Scientist: The surface this antibody Fv covers on the bacterial UPF0310 protein AMK43_10190 is a helix of mixed charged and hydrophobic residues, plus several loops.

The target sequence is: MKYWMGTVSKEHVMIGVEGNFCQLCHGKSTPLKRMKKGDILIYYSPKISLNSDVKFQEITAIGKIKDENVYQFQMTENFIPYRRDVDYLKLNGKCTINELRNHPEWIKYAKQLRYGHFEISEDFFRFIYDLMK

The starting Fv is: VH: EVQLVQSGAEVKKPGESLKISCKGSGYNFKFLSTGWVRQMPGKGLEWMGIILVALDLARYSPSFQGQVTISADKSITTAYLQWSSLKASDTAMYYCARIDPDIGLDYWGQGTLVTVSS VL: DIVMTQTPLSSPVTLGQPASISCRSSQSVEDDDGFNFLSWLQQRPGQPPRLLIYDGSKRLSGVPDRFSGSGAGTDFTLKISRVEAEDVGVYYCMQSFKEPFTFGGGTKVEIK

Co-folded model of the target and the binder:
């Protein structure tokens, strides 16, 4: 079982949570294909929306990769991203950038946010999950 | 066949309420934002605000904050612009537009003329 | 607020001649990745606005290639290489870099 972080606006995370799917790295297939059924995906949202300059800087969702199926979906006439289905957890807590900075591994993960999808440690996942459960 | 179809022209008196609509079709309405633009008679374009449909969150230009309400009903793919008490200075053409995060305001409604006079 | 200044206010042109419209922003509208949050809109008489150019220079599908956009940061230009009768209308630049989004004052293109 591996643990992953994705960088996605809050707006797009909420679309994915409602539809029980994920999209990563502007709709690329590669980051979806390297995850396995049962892997954990955590979303970090730097902004509320791609249509806004308002910062958000919070963890916005946690889910488990449901199956091995990577498929395309036509969102607009010009955008046909890849998706993968996710079983999202019910979350009752909050984890902002202020809490993330308290974990010693955050410094290295903060540098990776621009890549949009990367592996995290189990310890870092447990830290986040304990705050958000 | 992306379309935004707005409700028809309105003739109102000062103090009356009004809710105008913008129905999007031919795309996944909840995946994209909808914005509102005012054009006063003989004047240029003014940004009013946006509805972030997935968040049920409206954001307003400061000049319009508290003056209008922007909302949406994703079950019928419709955005709304609403006044609780119209003023004569609200007389204008009102446009809705779809906002693609990579392209911008790529599709526009036909406009709704609102005339407020006693 | 980012102020968008267009010049000229009016551009009467002879059919088949070029037109050039300038737009200047009070702050840069370019992000760290080099994307310019600058659009050009056309509004023909009695019609809603229509998007022509985004990212400062990218032509929307279906827009004739006589329309071209150039510039970066604070200084942008829309050119029409050979004005046709259907190009009559008002042209607006718009920034979507920082809220509130703002428009230029418009440039009226007309045939003389």
């Amino acid at each position: 079982m591996k643990y992953w972080m994705g960088t996605v606006s809050k707006e797009h995370v909420m679309i994915g949570v409602e539809g029980n799917f994920c999209q990563l790295c502007h709709g690329k297939s590669t980051p979806l294909k390297r995850m396995k059924k049962g892997d954990i995906l955590i979303y970090y949202s730097p902004k509320i929306s791609l249509n806004s300059d308002v910062k958000f800087q919070e963890i916005t969702a946690i889910g488990k990769i449901k199956d091995e199926n990577v498929y395309q979906f036509q969102m607009t006439e010009n955008f046909i991203p890849y998706r993968r289905d996710v079983d999202y957890l019910k979350l009752n807590g909050k984890c902002t950038i202020n809490e993330l900075r308290n974990h010693p591994e955050w410094i290295k993960y903060a540098k990776q946010l621009r890549y949009g999808h990367f592996e995290i440690s189990e310890d870092f996942f447990r830290f986040i999950y304990d705050l958000m459960k | 066949e992306v379309q935004l179809v707005q409700s028809g022209a309105e003739v109102k008196k000062p103090g009356e309420s009004l809710k105008i609509s913008c129905k999007g079709s031919g795309y996944n309405f909840k995946f994209l934002s909808t914005g509102w633009v005012r054009q006063m008679p003989g004047k240029g374009l003014e940004w009013m605000g946006i509805i972030l449909v997935a968040l049920d969150l409206a954001r307003y230009s400061p000049s319009f904050q508290g003056q209008v309400t922007i909302s949406a009903d994703k079950s019928i793919t419709t955005a709304y612009l609403q006044w609780s008490s119209l003023k004569a200075s609200d007389t204008a053409m009102y446009y809705c537009a779809r906002i693609d995060p990579d392209i911008g305001l790529d599709y526009w409604g036909q406009g709704t003329l609102v005339t407020v006079s006693s | 607020d980012i102020v968008m200044t267009q010049t000229p206010l009016s551009s009467p042109v002879t059919l088949g001649q070029p037109a050039s419209i300038s737009c200047r922003s009070s702050q840069s509208v370019e992000d760290d990745d080099g994307f310019n949050f600058l659009s050009w809109l056309q509004q023909r008489p009695g019609q809603p606005p229509r998007l022509l150019i985004y990212d400062g220079s990218k032509r929307l599908s279906g827009v004739p290639d006589r329309f071209s956009g150039s510039g970066a940061g604070t200084d942008f230009t829309l050119k029409i290489s050979r004005v046709e009768a259907e190009d009559v209308g008002v042209y607006y630049c718009m920034q979507s870099f920082k809220e509130p989004f703002t428009f230029g004052g418009g440039t009226k293109v007309e045939i003389k």

Colleague: All the complex structures here are predictions, and each effect on binding comes from scoring their interfaces, not from measurement. H: and L: mark the binder's heavy and light chains, and unprefixed residues are the target's. Numbering is sequential along each chain, and the parent sequence is the best design so far.

Scientist: What does H:Ser33→Val + H:Asp100→Thr do?

Colleague: It scores below the parent sequence, with no reliable pose. H:Ser33 in CDR-H1 hydrogen-bonds to Asn51, while H:Asp100 in CDR-H3 only grazes Asn51 and Thr76. Valine has no hydroxyl to keep that bond, which may contribute.

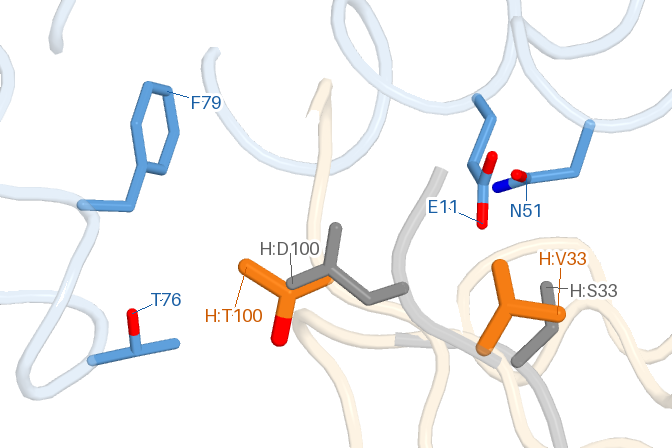
H:Ser33→Val + H:Asp100→Thr, with old side chains gray, new ones orange, and the target's Glu11, Asn51, Thr76 and Phe79 blue. In every panel, a dashed line is a polar contact in that particular model; only those that persist from model to model count as bonds in the text.

Scientist: And H:Leu55→Phe + H:Leu57→Ile, in CDR-H2?

Colleague: Predicted binding is essentially unchanged, so the parent sequence stays. Phenylalanine keeps leucine's contacts with Lys10, Glu11 and Met14 and adds Ile48, which either residue at H:57 merely brushes. The pose shifts, and gains and losses in CDR-H1 may cancel.

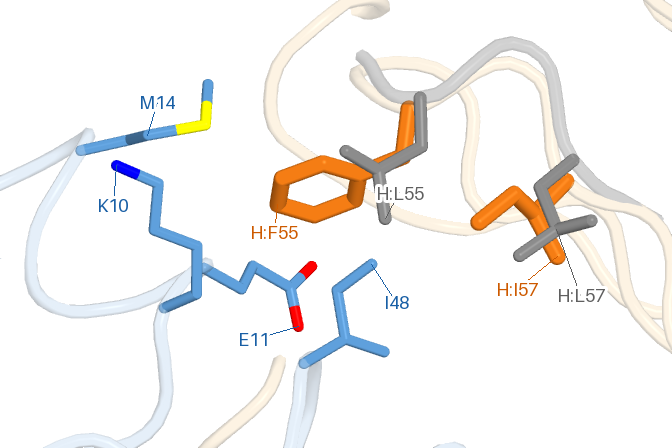
H:Leu55→Phe + H:Leu57→Ile with Lys10, Glu11, Met14 and Ile48, the old binder overlaid on the new pose.

Scientist: How does H:Leu52→Arg + H:Ile103→Leu fare?

Colleague: It is inferior by the score, and its placement is uncertain. H:Leu52 lies against Glu11, Ile48 and Ser49, whereas H:Ile103 hardly reaches Asn78. A long, charged arginine may fit poorly despite the nearby glutamate.

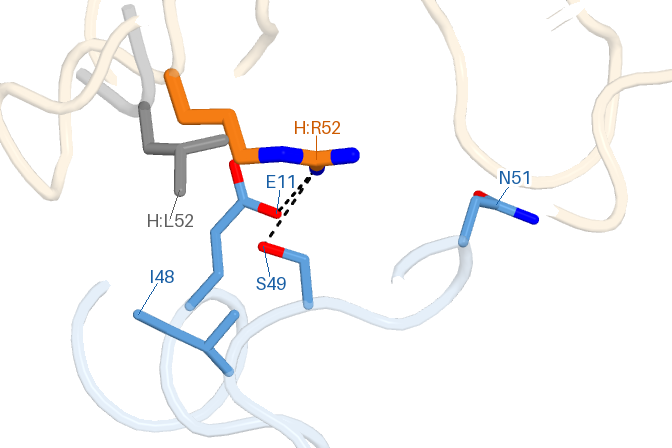
H:Leu52→Arg with Glu11, Ile48, Ser49 and Asn51.

Scientist: What about H:Ala54→Leu + H:Arg98→Tyr?

Colleague: Predicted binding is reduced, and no dependable complex emerges. In the parent sequence, H:Ala54 touches Ile15 and H:Arg98 forms a salt bridge with Glu77. Losing that charge pair is a plausible cause, though the swaps aren't separated.

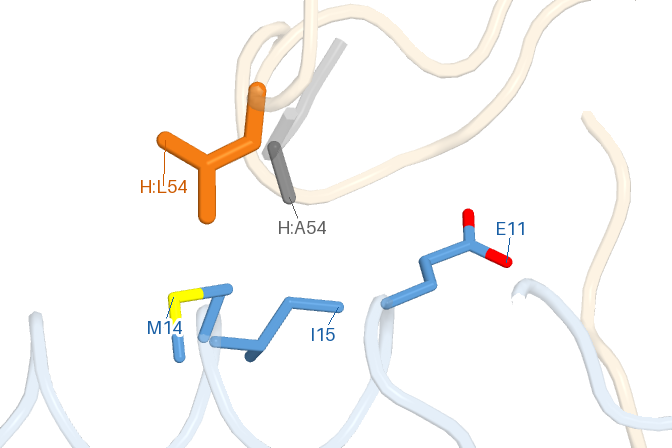
H:Ala54→Leu with Glu11, Met14 and Ile15.

Scientist: What comes of H:Ile99→Asn + H:Asp102→Tyr, in CDR-H3?

Colleague: Predicted binding is improved, and both swaps carry forward. H:Asp102 has no steady partner, but tyrosine hydrogen-bonds to His26 and rests against His26 and Leu50. H:Asn99 touches Asn51 less than isoleucine does. Asn51 trades its bond to H:Ser33 for bonds to the backbones of H:Pro101 and L:Ser96, and H:Asn28 loses its bonds to the target backbone. The ring's reach probably helps, but the gain belongs to the pair.

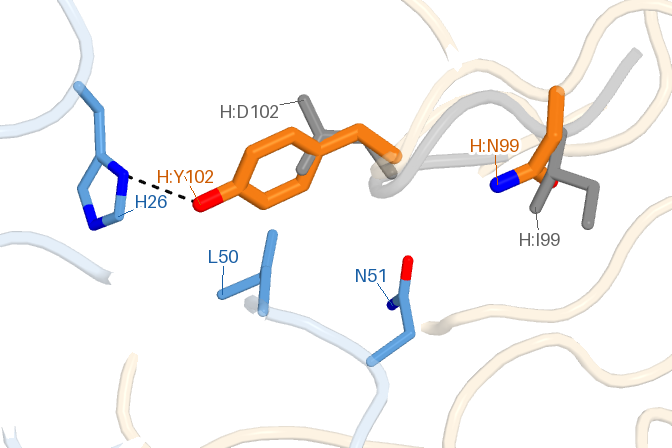
H:Ile99→Asn + H:Asp102→Tyr with His26, Leu50 and Asn51.

Scientist: And H:Lys30→His + H:Leu55→Asp?

Colleague: That scores far below the new parent sequence, without a trustworthy pose. Mostly neutral histidine is a poor substitute in H:Lys30's salt bridge to Glu18. Aspartate would also put negative charge where leucine meets Lys10, Glu11 and Met14. Either could hurt.

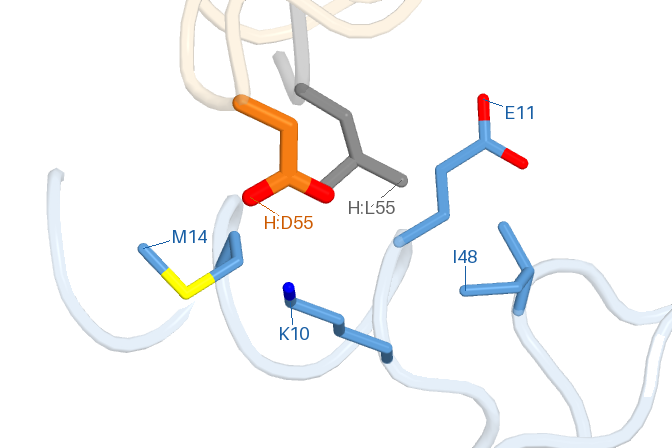
H:Leu55→Asp with Lys10, Glu11, Met14 and Ile48.

Scientist: What happens with H:Asp100→Val + H:Pro101→Met?

Colleague: It scores about level and isn't kept. Valine turns a marginal touch on Thr76 into packing with Thr76 and Phe79. Methionine keeps Leu50 and adds His12 and Phe79, but the backbone bond to Asn51 goes. CDR-H1 also loses Phe73, Met75 and Thr76, perhaps offsetting the gains.

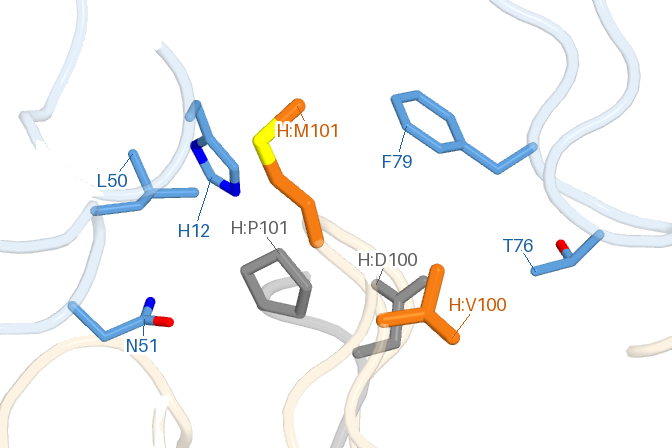
H:Asp100→Val + H:Pro101→Met with His12, Leu50, Asn51, Thr76 and Phe79.

Scientist: And H:Val53→Ile + H:Pro101→Met?

Colleague: Predicted binding is again about unchanged, and the parent sequence stands. Neither residue at H:53 steadily meets the target. Methionine adds His12 while keeping both Leu50 and the Asn51 bond, so extra contact alone doesn't ensure a gain.

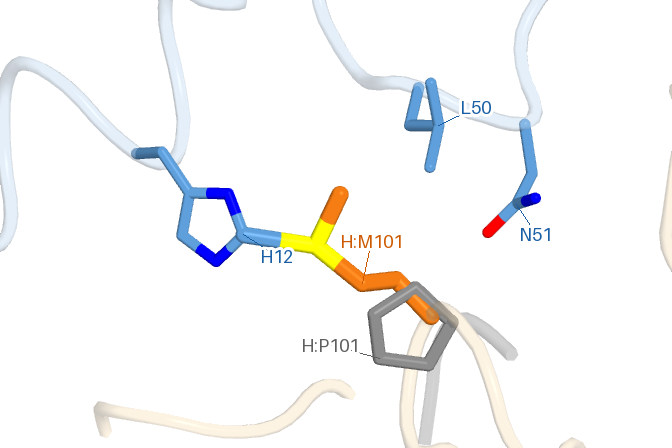
H:Pro101→Met with His12, Leu50 and Asn51.

Scientist: How about H:Arg98→Lys + L:Phe37→Leu?

Colleague: It is far inferior by the score, and the binder can't be placed reliably. In this parent sequence, H:Arg98 leans on Thr76 and L:Phe37 in CDR-L1 just skims Asn51. Those modest contacts don't explain so large a drop.

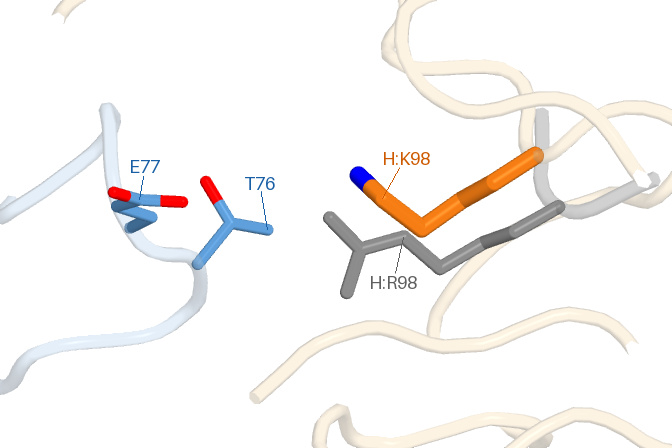
H:Arg98→Lys with Thr76 and Glu77.

Scientist: What does H:Tyr102→Ala + L:Glu99→Gln give?

Colleague: Predicted binding is greatly reduced, with no credible pose. Alanine cannot replace tyrosine's hydrogen bond to His26 or its ring against His26 and Leu50. That seems the likelier cause, although L:Glu99 in CDR-L3 contacts Ser52 and may matter too.

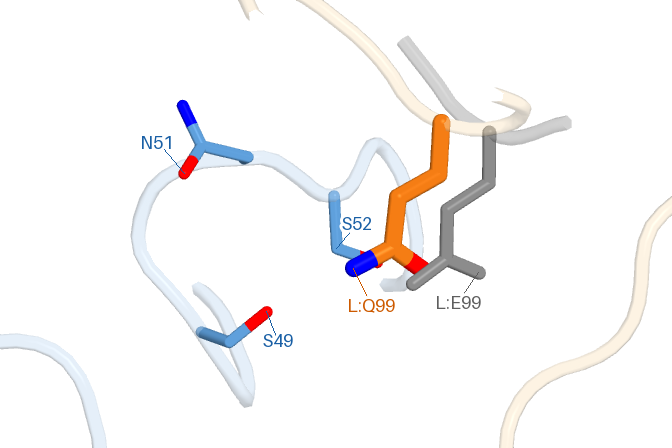
L:Glu99→Gln with Ser49, Asn51 and Ser52.

Scientist: And the step with H:Pro101→Thr + L:Phe37→Thr?

Colleague: It scores far below the parent sequence. H:Thr101 keeps Leu50 and adds His12 but loses the backbone bond to Asn51, while L:Thr37 has no steady target contact. Both steps replacing L:Phe37 fall sharply, so its ring may support the neighbouring loops, though neither isolates it.

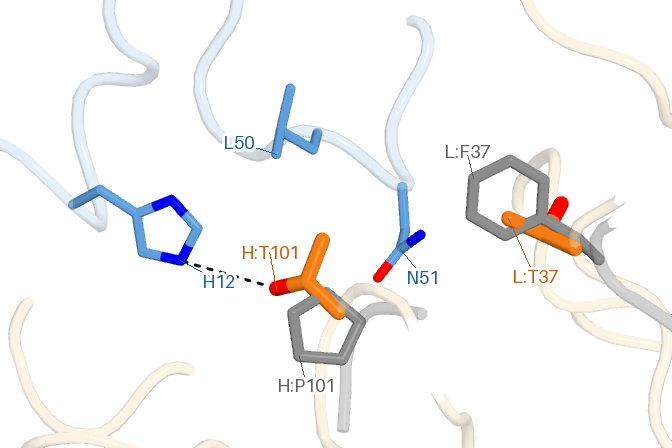
H:Pro101→Thr + L:Phe37→Thr with His12, Leu50 and Asn51.

Scientist: What about H:Asp100→Val + L:Phe97→Thr?

Colleague: It is superior by the score and becomes the parent sequence. Valine settles against Thr76 and Phe79, where aspartate only grazes Thr76. H:Pro101 and H:Tyr102 also gain Phe79, while CDR-H1 again loses contacts. Either residue at L:97 scarcely meets Asn51. Hydrophobic cover for Phe79 may help, but valine gave no gain alongside H:Met101, so context seems to matter.

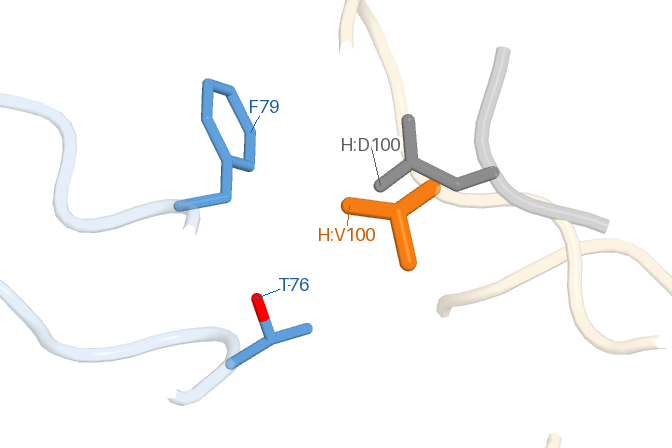
H:Asp100→Val with Thr76 and Phe79.

Scientist: How does H:Ala54→Ile + L:Phe35→Leu compare?

Colleague: It scores above the parent sequence, and both swaps stay. Alanine reaches only Ile15, whereas isoleucine spans Glu11, Met14, Ile15 and Glu18, plausibly filling space along the helix. L:Leu35 lightly touches His26, where phenylalanine has no steady contact, and H:Ile103 joins the cluster around Phe79.

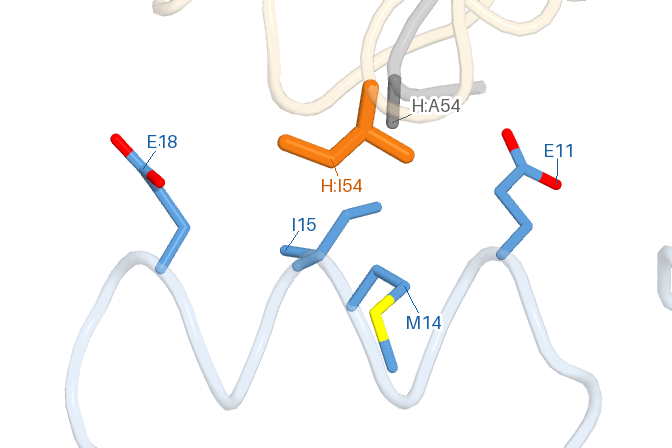
H:Ala54→Ile with Glu11, Met14, Ile15 and Glu18.

Scientist: And H:Phe31→Asn + H:Val100→Gln?

Colleague: Predicted binding is roughly unchanged, so neither is adopted. Asparagine keeps Ile15 but gives up Glu18 and Phe21. Glutamine loses Phe79 but hydrogen-bonds to Thr76. New polar links, including a salt bridge from H:Arg98 to Glu77, may compensate for the lost packing.

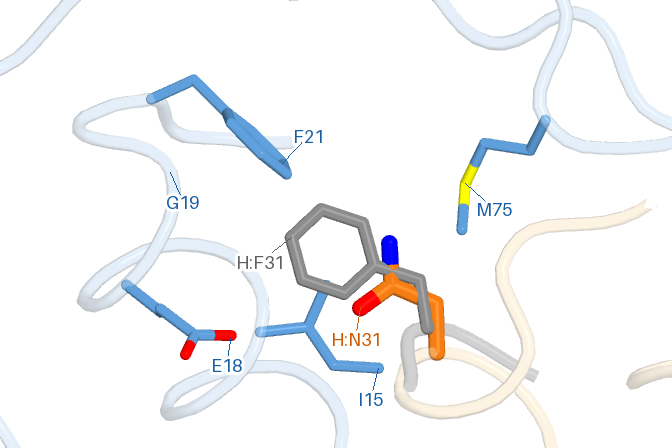
H:Phe31→Asn with Ile15, Glu18, Gly19, Phe21 and Met75.

Scientist: What follows from H:Ile54→His + H:Leu57→Asn?

Colleague: Predicted binding is sharply reduced. Histidine hydrogen-bonds to Glu18 and the Met14 backbone but loses Glu11, and asparagine loosens leucine's contact with Ile48. The new bonds apparently don't make up for removing two hydrophobic side chains from this patch.

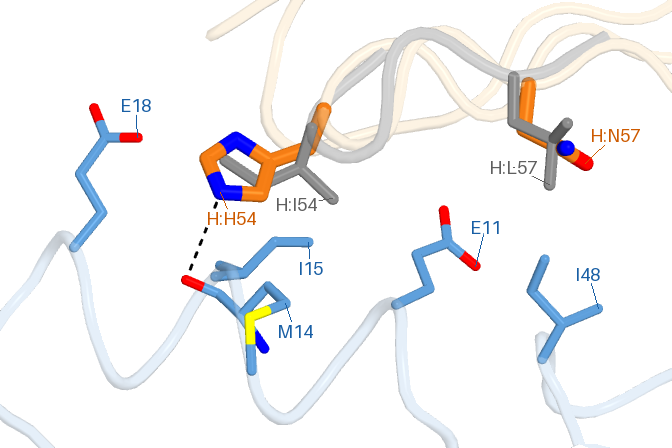
H:Ile54→His + H:Leu57→Asn with Glu11, Met14, Ile15, Glu18 and Ile48.

Scientist: And H:Leu32→Phe + L:Thr97→Leu?

Colleague: That pair is superior by the score and is kept. H:Leu32 only brushes Met75 and Thr76, while the larger ring sits against both. L:Leu97 stays peripheral, skimming Leu50 as well as Asn51. Elsewhere, L:Tyr54 gains Asn78 and L:Glu99 gains Asn51, so the benefit may be spread across both chains.

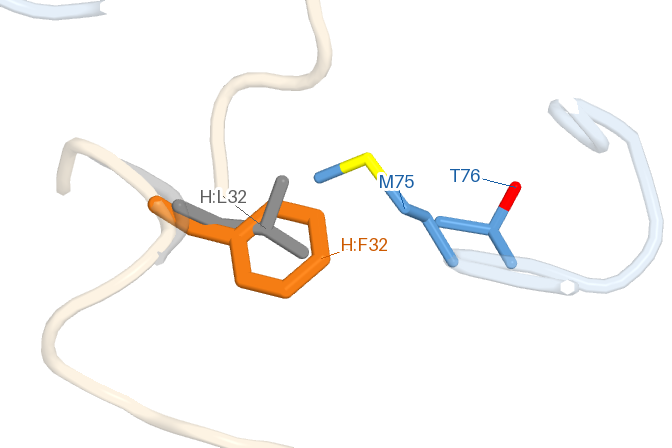
H:Leu32→Phe with Met75 and Thr76.

Scientist: Which design is best overall?

Colleague: The one from that step, which scores far above the start and has a confidently predicted interface. It carries H:Leu32→Phe + H:Ala54→Ile + H:Ile99→Asn + H:Asp100→Val + H:Asp102→Tyr + L:Phe35→Leu + L:Phe97→Leu.

Its sequence is: VH: EVQLVQSGAEVKKPGESLKISCKGSGYNFKFFSTGWVRQMPGKGLEWMGIILVILDLARYSPSFQGQVTISADKSITTAYLQWSSLKASDTAMYYCARNVPYIGLDYWGQGTLVTVSS VL: DIVMTQTPLSSPVTLGQPASISCRSSQSVEDDDGLNFLSWLQQRPGQPPRLLIYDGSKRLSGVPDRFSGSGAGTDFTLKISRVEAEDVGVYYCMQSLKEPFTFGGGTKVEIK

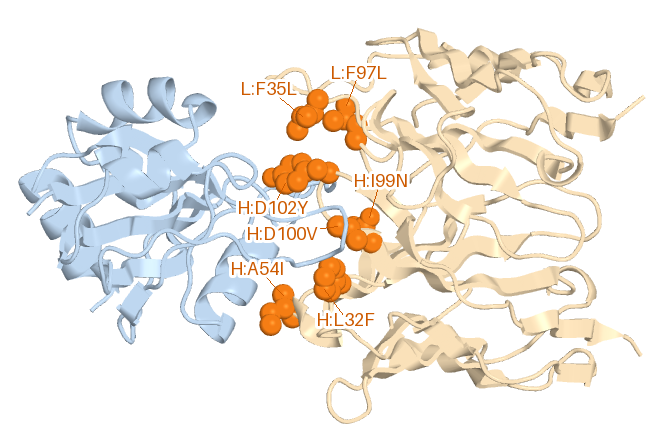
The whole final complex, with the target pale blue, the binder pale orange, and side chains that differ from the start as orange spheres.

Scientist: So what does this target want from a binder?

Colleague: Since the swaps come in pairs, single-position preferences are inferences. Along the helix and Ile48, the predictions favor hydrophobic side chains at H:52, H:54, H:55 and H:57, with H:Lys30 pairing with Glu18. On the loops, they favor H:Tyr102 against His26 and Leu50, nonpolar CDR-H3 residues around Phe79, H:Phe32 over Met75 and Thr76, and backbone hydrogen bonds from CDR-L3 to Asn51.

They tolerate polar residues at H:31 and H:100 together, and methionine at H:101. They disfavor charged or polar replacements in the hydrophobic CDR-H2 patch, trimming H:Tyr102, and replacing H:Arg98 or L:Phe37, even with chemically similar residues.